A binder for this site on a carboxymuconolactone decarboxylase-like domain-containing protein from Streptosporangiales had to cover a helical surface of mixed chemistry. Nonpolar residues such as Val69, Trp77 and Ala81 lay among the amides of Gln82 and Asn84 and the charges of Arg65, Glu88 and Glu92, so burying the former meant finding partners for the latter. All structures and binding outcomes described here were predicted by computation, and none was measured.

Target sequence: METVDGFGITAERQFADLWSRSVLTVKERRLLLLGLLVGQGLHDMTEVQLDVALRAGELSEAELREVAVFLTHYAGWARGAQLNGQVESLIERVRRARSDRSGPGG

Starting nanobody sequence: QVQLVESGGGLVQAGGSLRLSCAASGSTFSIKNMGWYRQAPGKQRDFLAVIFSSGGTGYADSVKGRFTISRDNAKNTAYLQMNSLKVEDTAVYYCAADTSGLPLFSYWGQGTQVTVSS

This is the structural model for those sequences.
């Protein structure tokens, strides 16, 4: 694999091809990827995927919380606790951003 | 319906110590687990420590040996003793509580700032 610049170009083409395949939905692939990243303790990459999924409306707040419930049982409690904090912080941050665009006082 | 209020944050020199407190109020009889997290600007919220209703504890590798979580169930209060503080410990520290019995925290405090200066 190439570096970020070269990897970015090559990886972007490879990821676009992978994510356009039809047997699994985009949502199913996102969940699969989240499981892999959490299971490997790749917290920074996990944060990126959670953010994309929530902001795009691909996964709801409730679904992200369910991901944390599920993965705590299989990835272990320590990785689950980390994921829980990332999910709740992200939800709060996105809600705050939406409230600020709609005006304070709500 | 649990409210959490952190206290004890502040400015401290590297190598120093601070003790954070988290007072719970409301439906405190339902609290099973309590935990501490931290978040530096522009970073994700990171797990630090958990204390279970049983008294068992768990720690993130980055703070093991330096930080100690404890709780006083009679006061509905959790504590985080932080020793040998480093500049990279600078963050907002959040208390969290879980009522489900799984360490999946749904109640969060407002946070308290800890700043470690060199």
């Amino acid at each position: 694999m190439e570096t970020v610049d070269g990897f970015g170009i090559t990886a972007e083409r490879q990821f676009a091809d992978l994510w356009s395949r039809s047997v699994l939905t985009v949502k199913e692939r996102r969940l699969l990827l989240l499981g892999l990243l959490v299971g490997q303790g790749l917290h920074d990459m996990t944060e990126v995927q959670l953010d994309v999924a929530l902001r795009a409306g691909e996964l709801s707040e409730a679904e992200l919380r369910e991901v944390a419930v599920f993965l705590t049982h299989y990835a272990g409690w320590a990785r689950g606790a980390q994921l829980n904090g990332q999910v709740e912080s992200l939800i709060e941050r996105v809600r705050r951003a939406r409230s600020d665009r709609s005006g304070p006082g709500g | 319906q649990v409210q959490l209020v952190e206290s004890g944050g502040g400015l401290v020199q590297a190598g120093g110590s601070l003790r954070l407190s988290c007072a719970a109020s409301g439906s405190t009889f339902s609290i099973k687990n309590m935990g501490w997290y931290r978040q530096a600007p522009g970073k994700q919220r990171d797990f630090l420590a958990v204390i279970f209703s049983s008294g068992g504890t768990g720690y993130a590798d980055s703070v093991k040996g330096r930080f100690t979580i404890s709780r006083d169930n009679a006061k509905n209060t959790a504590y985080l003793q932080m020793n040998s503080l480093k500049v990279e410990d600078t963050a907002v520290y959040y208390c969290a509580a879980d009522t489900s019995g799984l360490p999946l925290f749904s109640y969060w405090g407002q946070g308290t700032q800890v700043t470690v200066s060199s």

Residues are numbered sequentially along each chain, without an antibody numbering scheme. The starting nanobody bound largely through its framework in the model. Its Tyr37, Phe47 and Trp108 covered the target's Trp77, Ala81 and Gly85, while its Arg45 formed a salt bridge with target Glu92. From CDR3, Leu104 and Phe105 reached target Asn84. Each design was made from the running best, initially this starting sequence, and compared with it.

The first design carried threonine in place of Pro103 and valine in place of Phe105, which, per the model, probably lowered affinity. Pro103 had grazed the target's Trp77, Ala81 and Asn84, and the backbone of Phe105 had hydrogen-bonded to Asn84. The variant could not be placed confidently on the target. Two β-branched residues may have reshaped CDR3, but their effects were not separable.

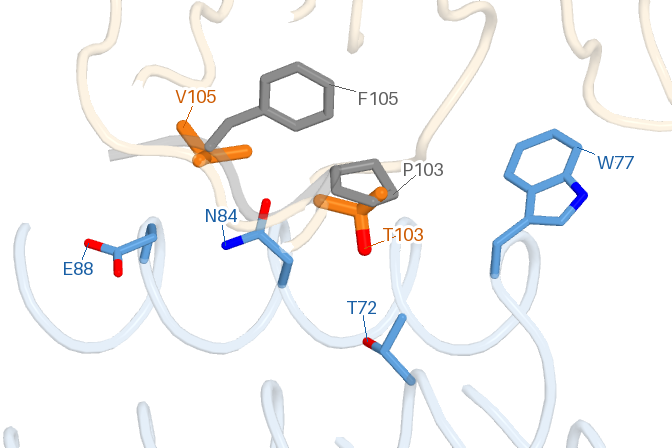
Threonine in place of Pro103 and valine in place of Phe105, overlaid on the earlier pose near target Thr72, Trp77, Asn84 and Glu88, with old side chains gray, new ones orange and target residues blue. In every panel, a dashed line is a polar contact in that particular model; the discussion ignores those that don't recur across predictions.

Judged against the running best, arginine in place of Phe105 conferred diminished predicted binding, and no reliable pose emerged. Arginine could in principle have made the same backbone hydrogen bond to target Asn84, which suggested that the phenyl ring had a role of its own.

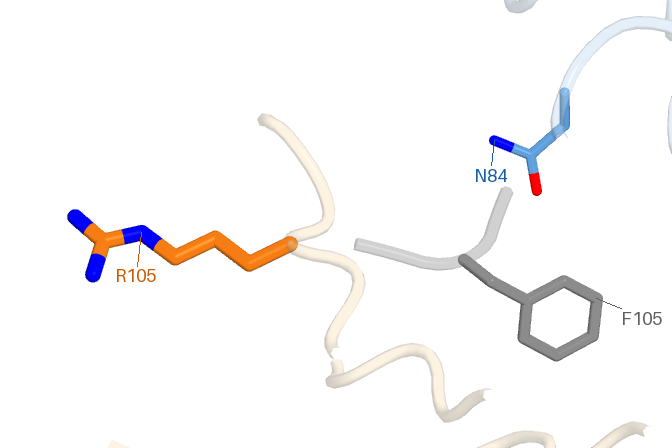
Arginine in place of Phe105, overlaid on the earlier pose beside target Asn84.

With serine in place of Phe105, the binder was predicted to underperform the running best. Its position on the target was again uncertain. A small polar side chain may have served no better than a long charged one in supporting the loop next to target Asn84.

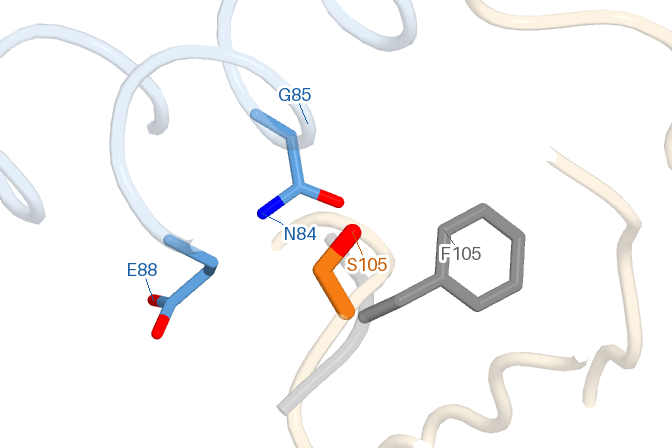
Serine in place of Phe105, overlaid on the earlier pose near target Asn84, Gly85 and Glu88.

Per the model, isoleucine in place of Leu102 probably lowered affinity. This CDR3 leucine had only brushed target His73, and its isomer yielded no dependable complex. So light a contact did not explain the result, although branching nearer the backbone may have strained the loop.

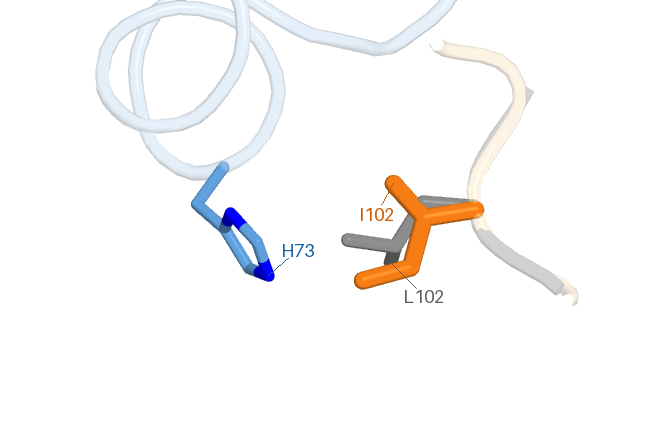
Isoleucine in place of Leu102, overlaid on the earlier pose beside target His73.

Valine in place of Gly58, in CDR2, conferred weaker predicted binding than the running best. The glycine had lain at the edge of target Trp77, and the variant's binding mode was unresolved. A side chain here may have crowded the indole or restricted the binder's backbone.

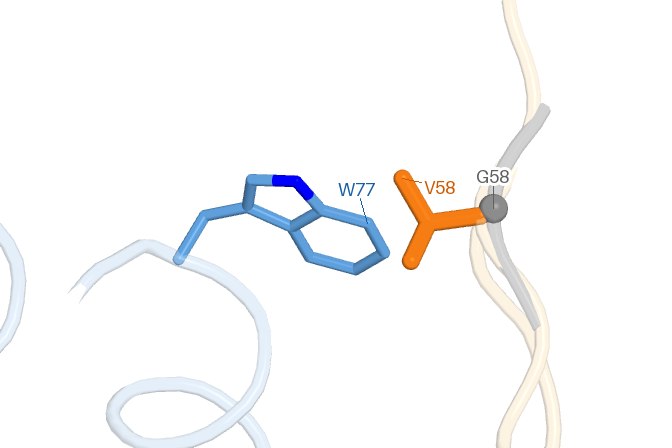
Valine in place of Gly58, overlaid on the earlier pose beside target Trp77.

With isoleucine in place of Asn33, the binder fell below the running best in the prediction and lacked a well-defined pose. This CDR1 asparagine had made no persistent contact with the target, so the interface offered no explanation.

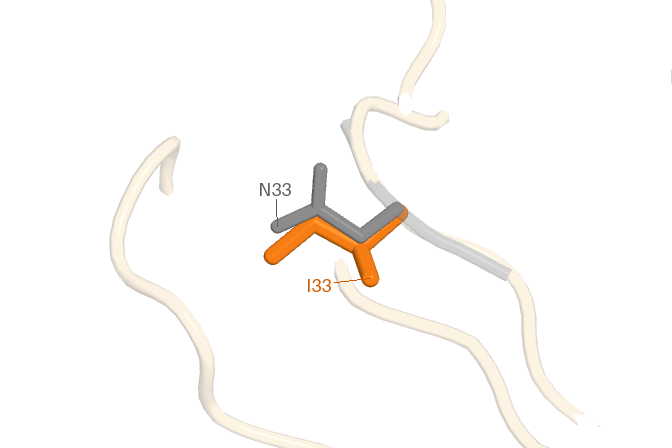
Isoleucine in place of Asn33, overlaid on the earlier pose, with no target residue near enough to draw.

Serine in place of Leu104, together with leucine in place of Phe105, probably reduced affinity according to the model. Leu104 had packed against the target's Ala68, Val69 and Asn84, a surface that serine would be too short to cover. However, no trustworthy pose was obtained, and the ring at 105 had been removed as well.

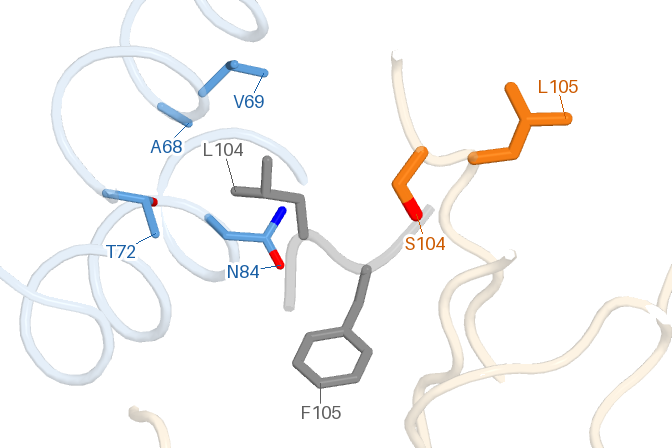
Serine in place of Leu104 and leucine in place of Phe105, overlaid on the earlier pose near target Ala68, Val69, Thr72 and Asn84.

Relative to the running best, tyrosine in place of Phe105 conferred diminished predicted binding. One added hydroxyl was enough to leave the pose, and with it the backbone bond to target Asn84, in doubt. The position appeared to need a ring that was both aromatic and nonpolar.

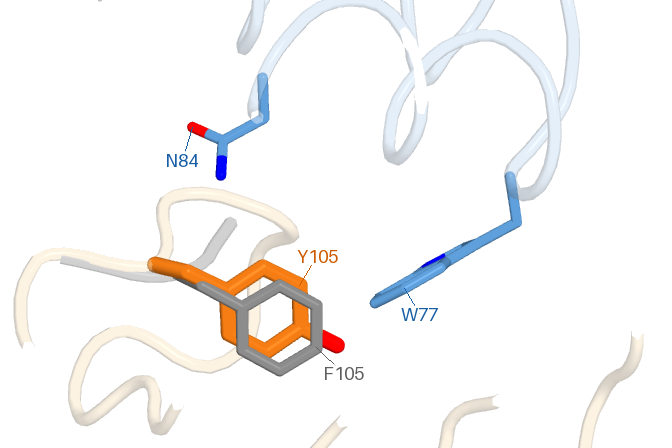
Tyrosine in place of Phe105, with target Trp77 and Asn84.

With methionine in place of Leu104, the binder was expected to trail the running best, and its placement was unreliable. Methionine kept the hydrophobic character, but its flexible chain may have settled less firmly than leucine against the target's Ala68 and Val69.

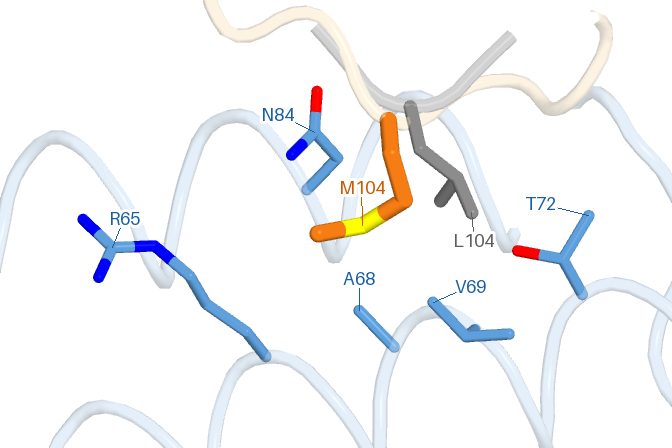
Methionine in place of Leu104, with target Arg65, Ala68, Val69, Thr72 and Asn84.

Per the model, arginine in place of Gly58 probably weakened binding. Like valine, it gave no credible pose. Two such different side chains faring alike suggested that the binder needed glycine's small size or backbone freedom next to target Trp77.

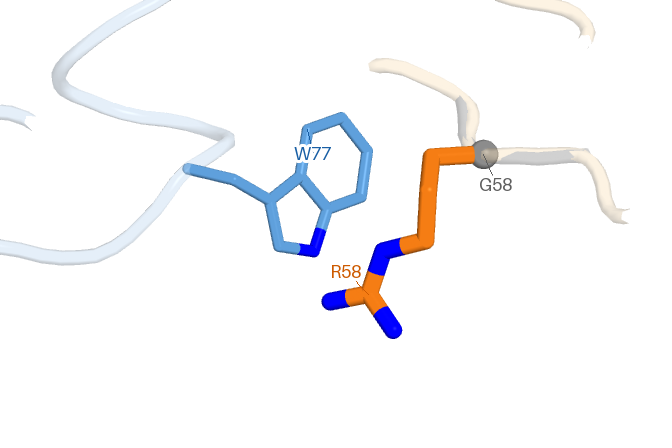
Arginine in place of Gly58, overlaid on the earlier pose beside target Trp77.

Judged against the running best, phenylalanine in place of both Tyr59 and Leu102 conferred poorer predicted binding. The original residues had made only glancing contacts, with target Trp77 and His73 respectively. The complex became uncertain, and neither the lost hydroxyl nor the added ring could be singled out. The starting sequence remained the running best.

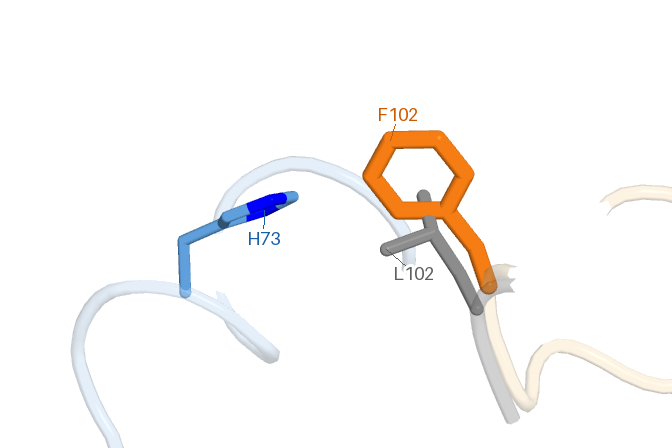
Phenylalanine in place of Leu102, overlaid on the earlier pose beside target His73.

With leucine in place of Pro103, the binder was predicted to outperform the running best, and the substitution was carried forward. Where proline had skimmed the surface, leucine packed against target Thr72. The binder's Leu102 gained packing on target Val69 and a backbone hydrogen bond to His73, and its Arg45 met target Gly85. In exchange, binder Gln44 and Leu104 lost their packing on target Glu47 and Ala68, respectively. Removing the proline ring plausibly let CDR3 reseat itself.

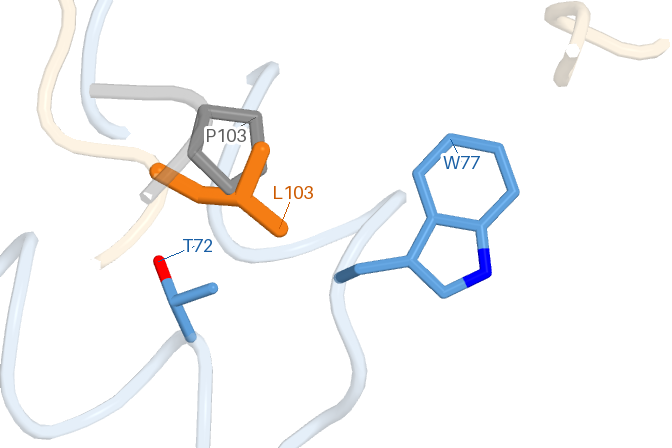
Leucine in place of Pro103, with target Thr72 and Trp77.

Per the model, tyrosine in place of Leu104 probably boosted affinity by a large margin. Leucine had by then packed only on target Val69, whereas tyrosine also lay against Arg65, Ala68, Asn84 and Glu88 and hydrogen-bonded to Glu88. A flat ring with a polar tip seemed well suited to a nonpolar patch rimmed by charges. This design became the running best.

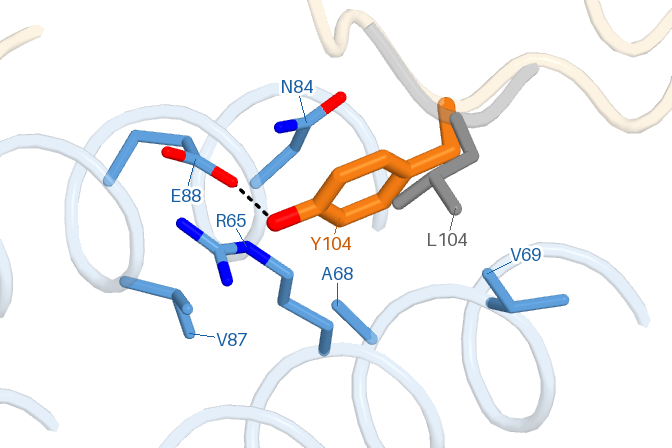
Tyrosine in place of Leu104, with target Arg65, Ala68, Val69, Asn84, Val87 and Glu88.

Judged against that design, tryptophan in place of Tyr104 conferred greatly diminished predicted binding. The indole still touched the target's Arg65 and Val69 but lost Ala68, Asn84 and Glu88, including the hydrogen bond. Shape and donor placement apparently mattered more than aromatic area, and tyrosine was retained.

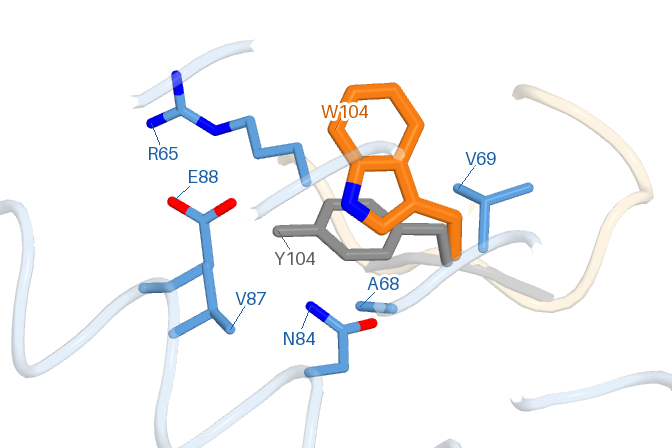
Tryptophan in place of Tyr104, with target Arg65, Ala68, Val69, Asn84, Val87 and Glu88.

With aspartate in place of Gly56 and isoleucine in place of Ser106, the binder surpassed the running best in the prediction. Position 56, in CDR2, made no lasting target contact before or after. Ile106 packed on target Arg65, presumably along its aliphatic stem, where serine had made no stable contact. This made isoleucine the likelier contributor, although the comparison did not isolate it. Both substitutions were carried forward.

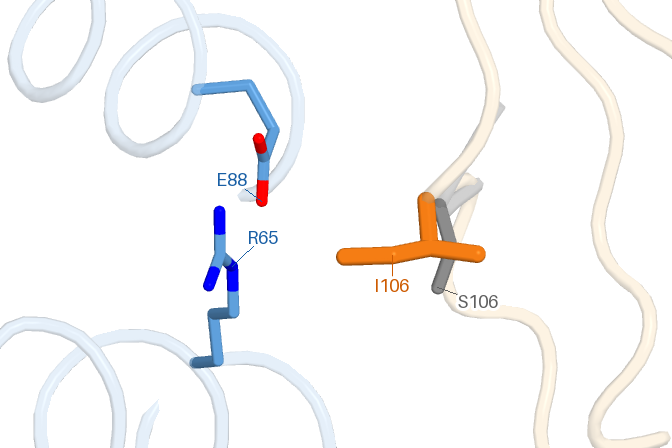
Isoleucine in place of Ser106, with target Arg65 and Glu88.

Leucine in place of Tyr104, combined with serine in place of Ile106, probably lowered affinity sharply, per the model. Leucine kept only target Val69 from tyrosine's contacts, and serine gave up the packing on Arg65. A hydrogen bond gained between binder Gln44 and target Asp44 evidently did not compensate.

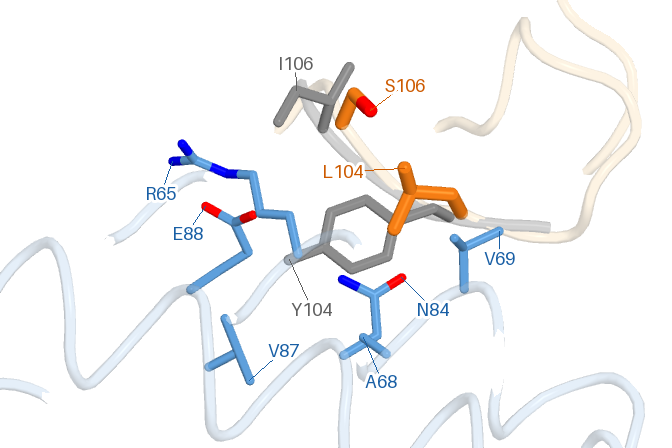
Leucine in place of Tyr104 and serine in place of Ile106, with target Arg65, Ala68, Val69, Asn84 and Glu88.

Compared with the running best, lysine in place of Tyr59 and tyrosine in place of Leu103 together conferred diminished predicted binding. Lys59 lost the faint contact with target Trp77. Leu103 had packed on target Thr72 and Trp77, whereas Tyr103 exchanged Thr72 for His73, and binder Leu102 lost its backbone bond to that histidine. Binder Phe52 gained packing on target Trp77, and binder Gln44 a hydrogen bond to target Asp44. The larger ring may have displaced CDR3, but the lysine could also have been responsible.

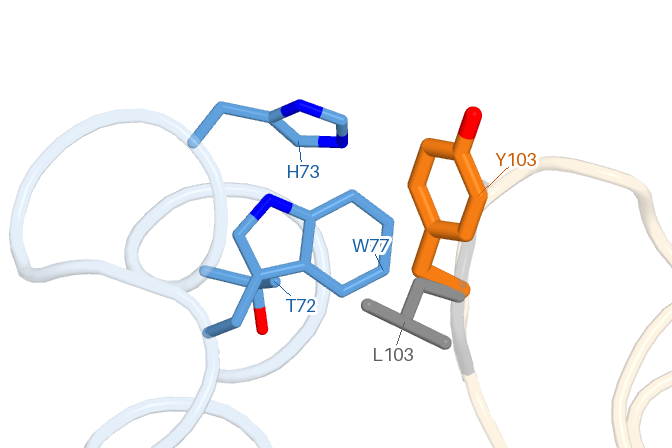
Tyrosine in place of Leu103, with target Thr72, His73 and Trp77.

With leucine alone in place of Tyr104, the binder was predicted to underperform the running best. Packing again shrank to target Val69 and the hydrogen bond to Glu88 disappeared, confirming tyrosine's contribution in the model. The decline was smaller than when Ile106 had also been reverted, suggesting that the isoleucine helped in its own right.

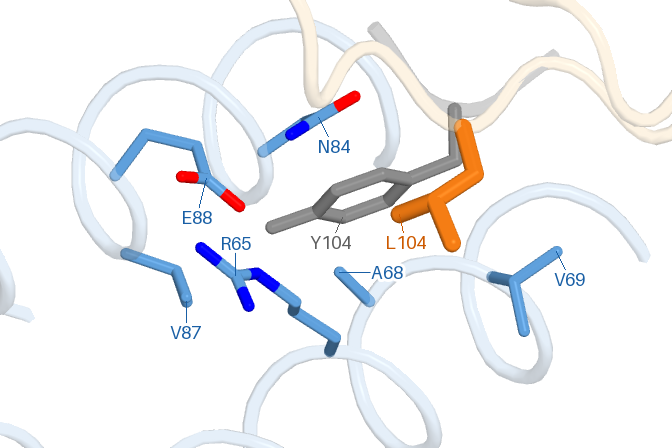
Leucine in place of Tyr104, with target Arg65, Ala68, Val69, Asn84, Val87 and Glu88.

The best design overall therefore carried Asp56, Leu103, Tyr104 and Ile106. It had a confidently modelled interface and was predicted to bind far better than the starting nanobody.

Final sequence: QVQLVESGGGLVQAGGSLRLSCAASGSTFSIKNMGWYRQAPGKQRDFLAVIFSSGDTGYADSVKGRFTISRDNAKNTAYLQMNSLKVEDTAVYYCAADTSGLLYFIYWGQGTQVTVSS

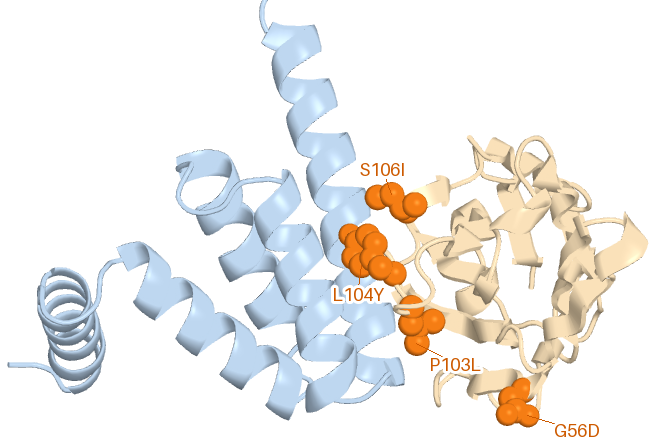
The final complex, with the target pale blue, the binder pale orange and side chains that differ from the start as orange spheres.

The predictions favored a binder that joined a closely fitted CDR3 to the framework contacts, which were never varied. The binder's Tyr37, Phe47, Val50 and Trp108 supplied hydrophobic cover from target Trp77 to Glu88, while its Gln39, Arg45 and Asp46 supplied polar partners for target Ser89, Glu92 and Gln82. In CDR3, the clearest preference was tyrosine at 104, spanning target Ala68 and Val69 and hydrogen-bonding to Glu88. Around it, the model favored leucine at 102 against target Val69 and His73, leucine at 103 against Thr72 and Trp77, phenylalanine at 105 against Asn84, and probably isoleucine at 106 against Arg65. Asp56 had no demonstrated role. The predictions argued against proline at 103, leucine, methionine or tryptophan at 104, isoleucine at 33 or 102, and the replacements tried for Gly58 and Phe105, even one as conservative as tyrosine for phenylalanine.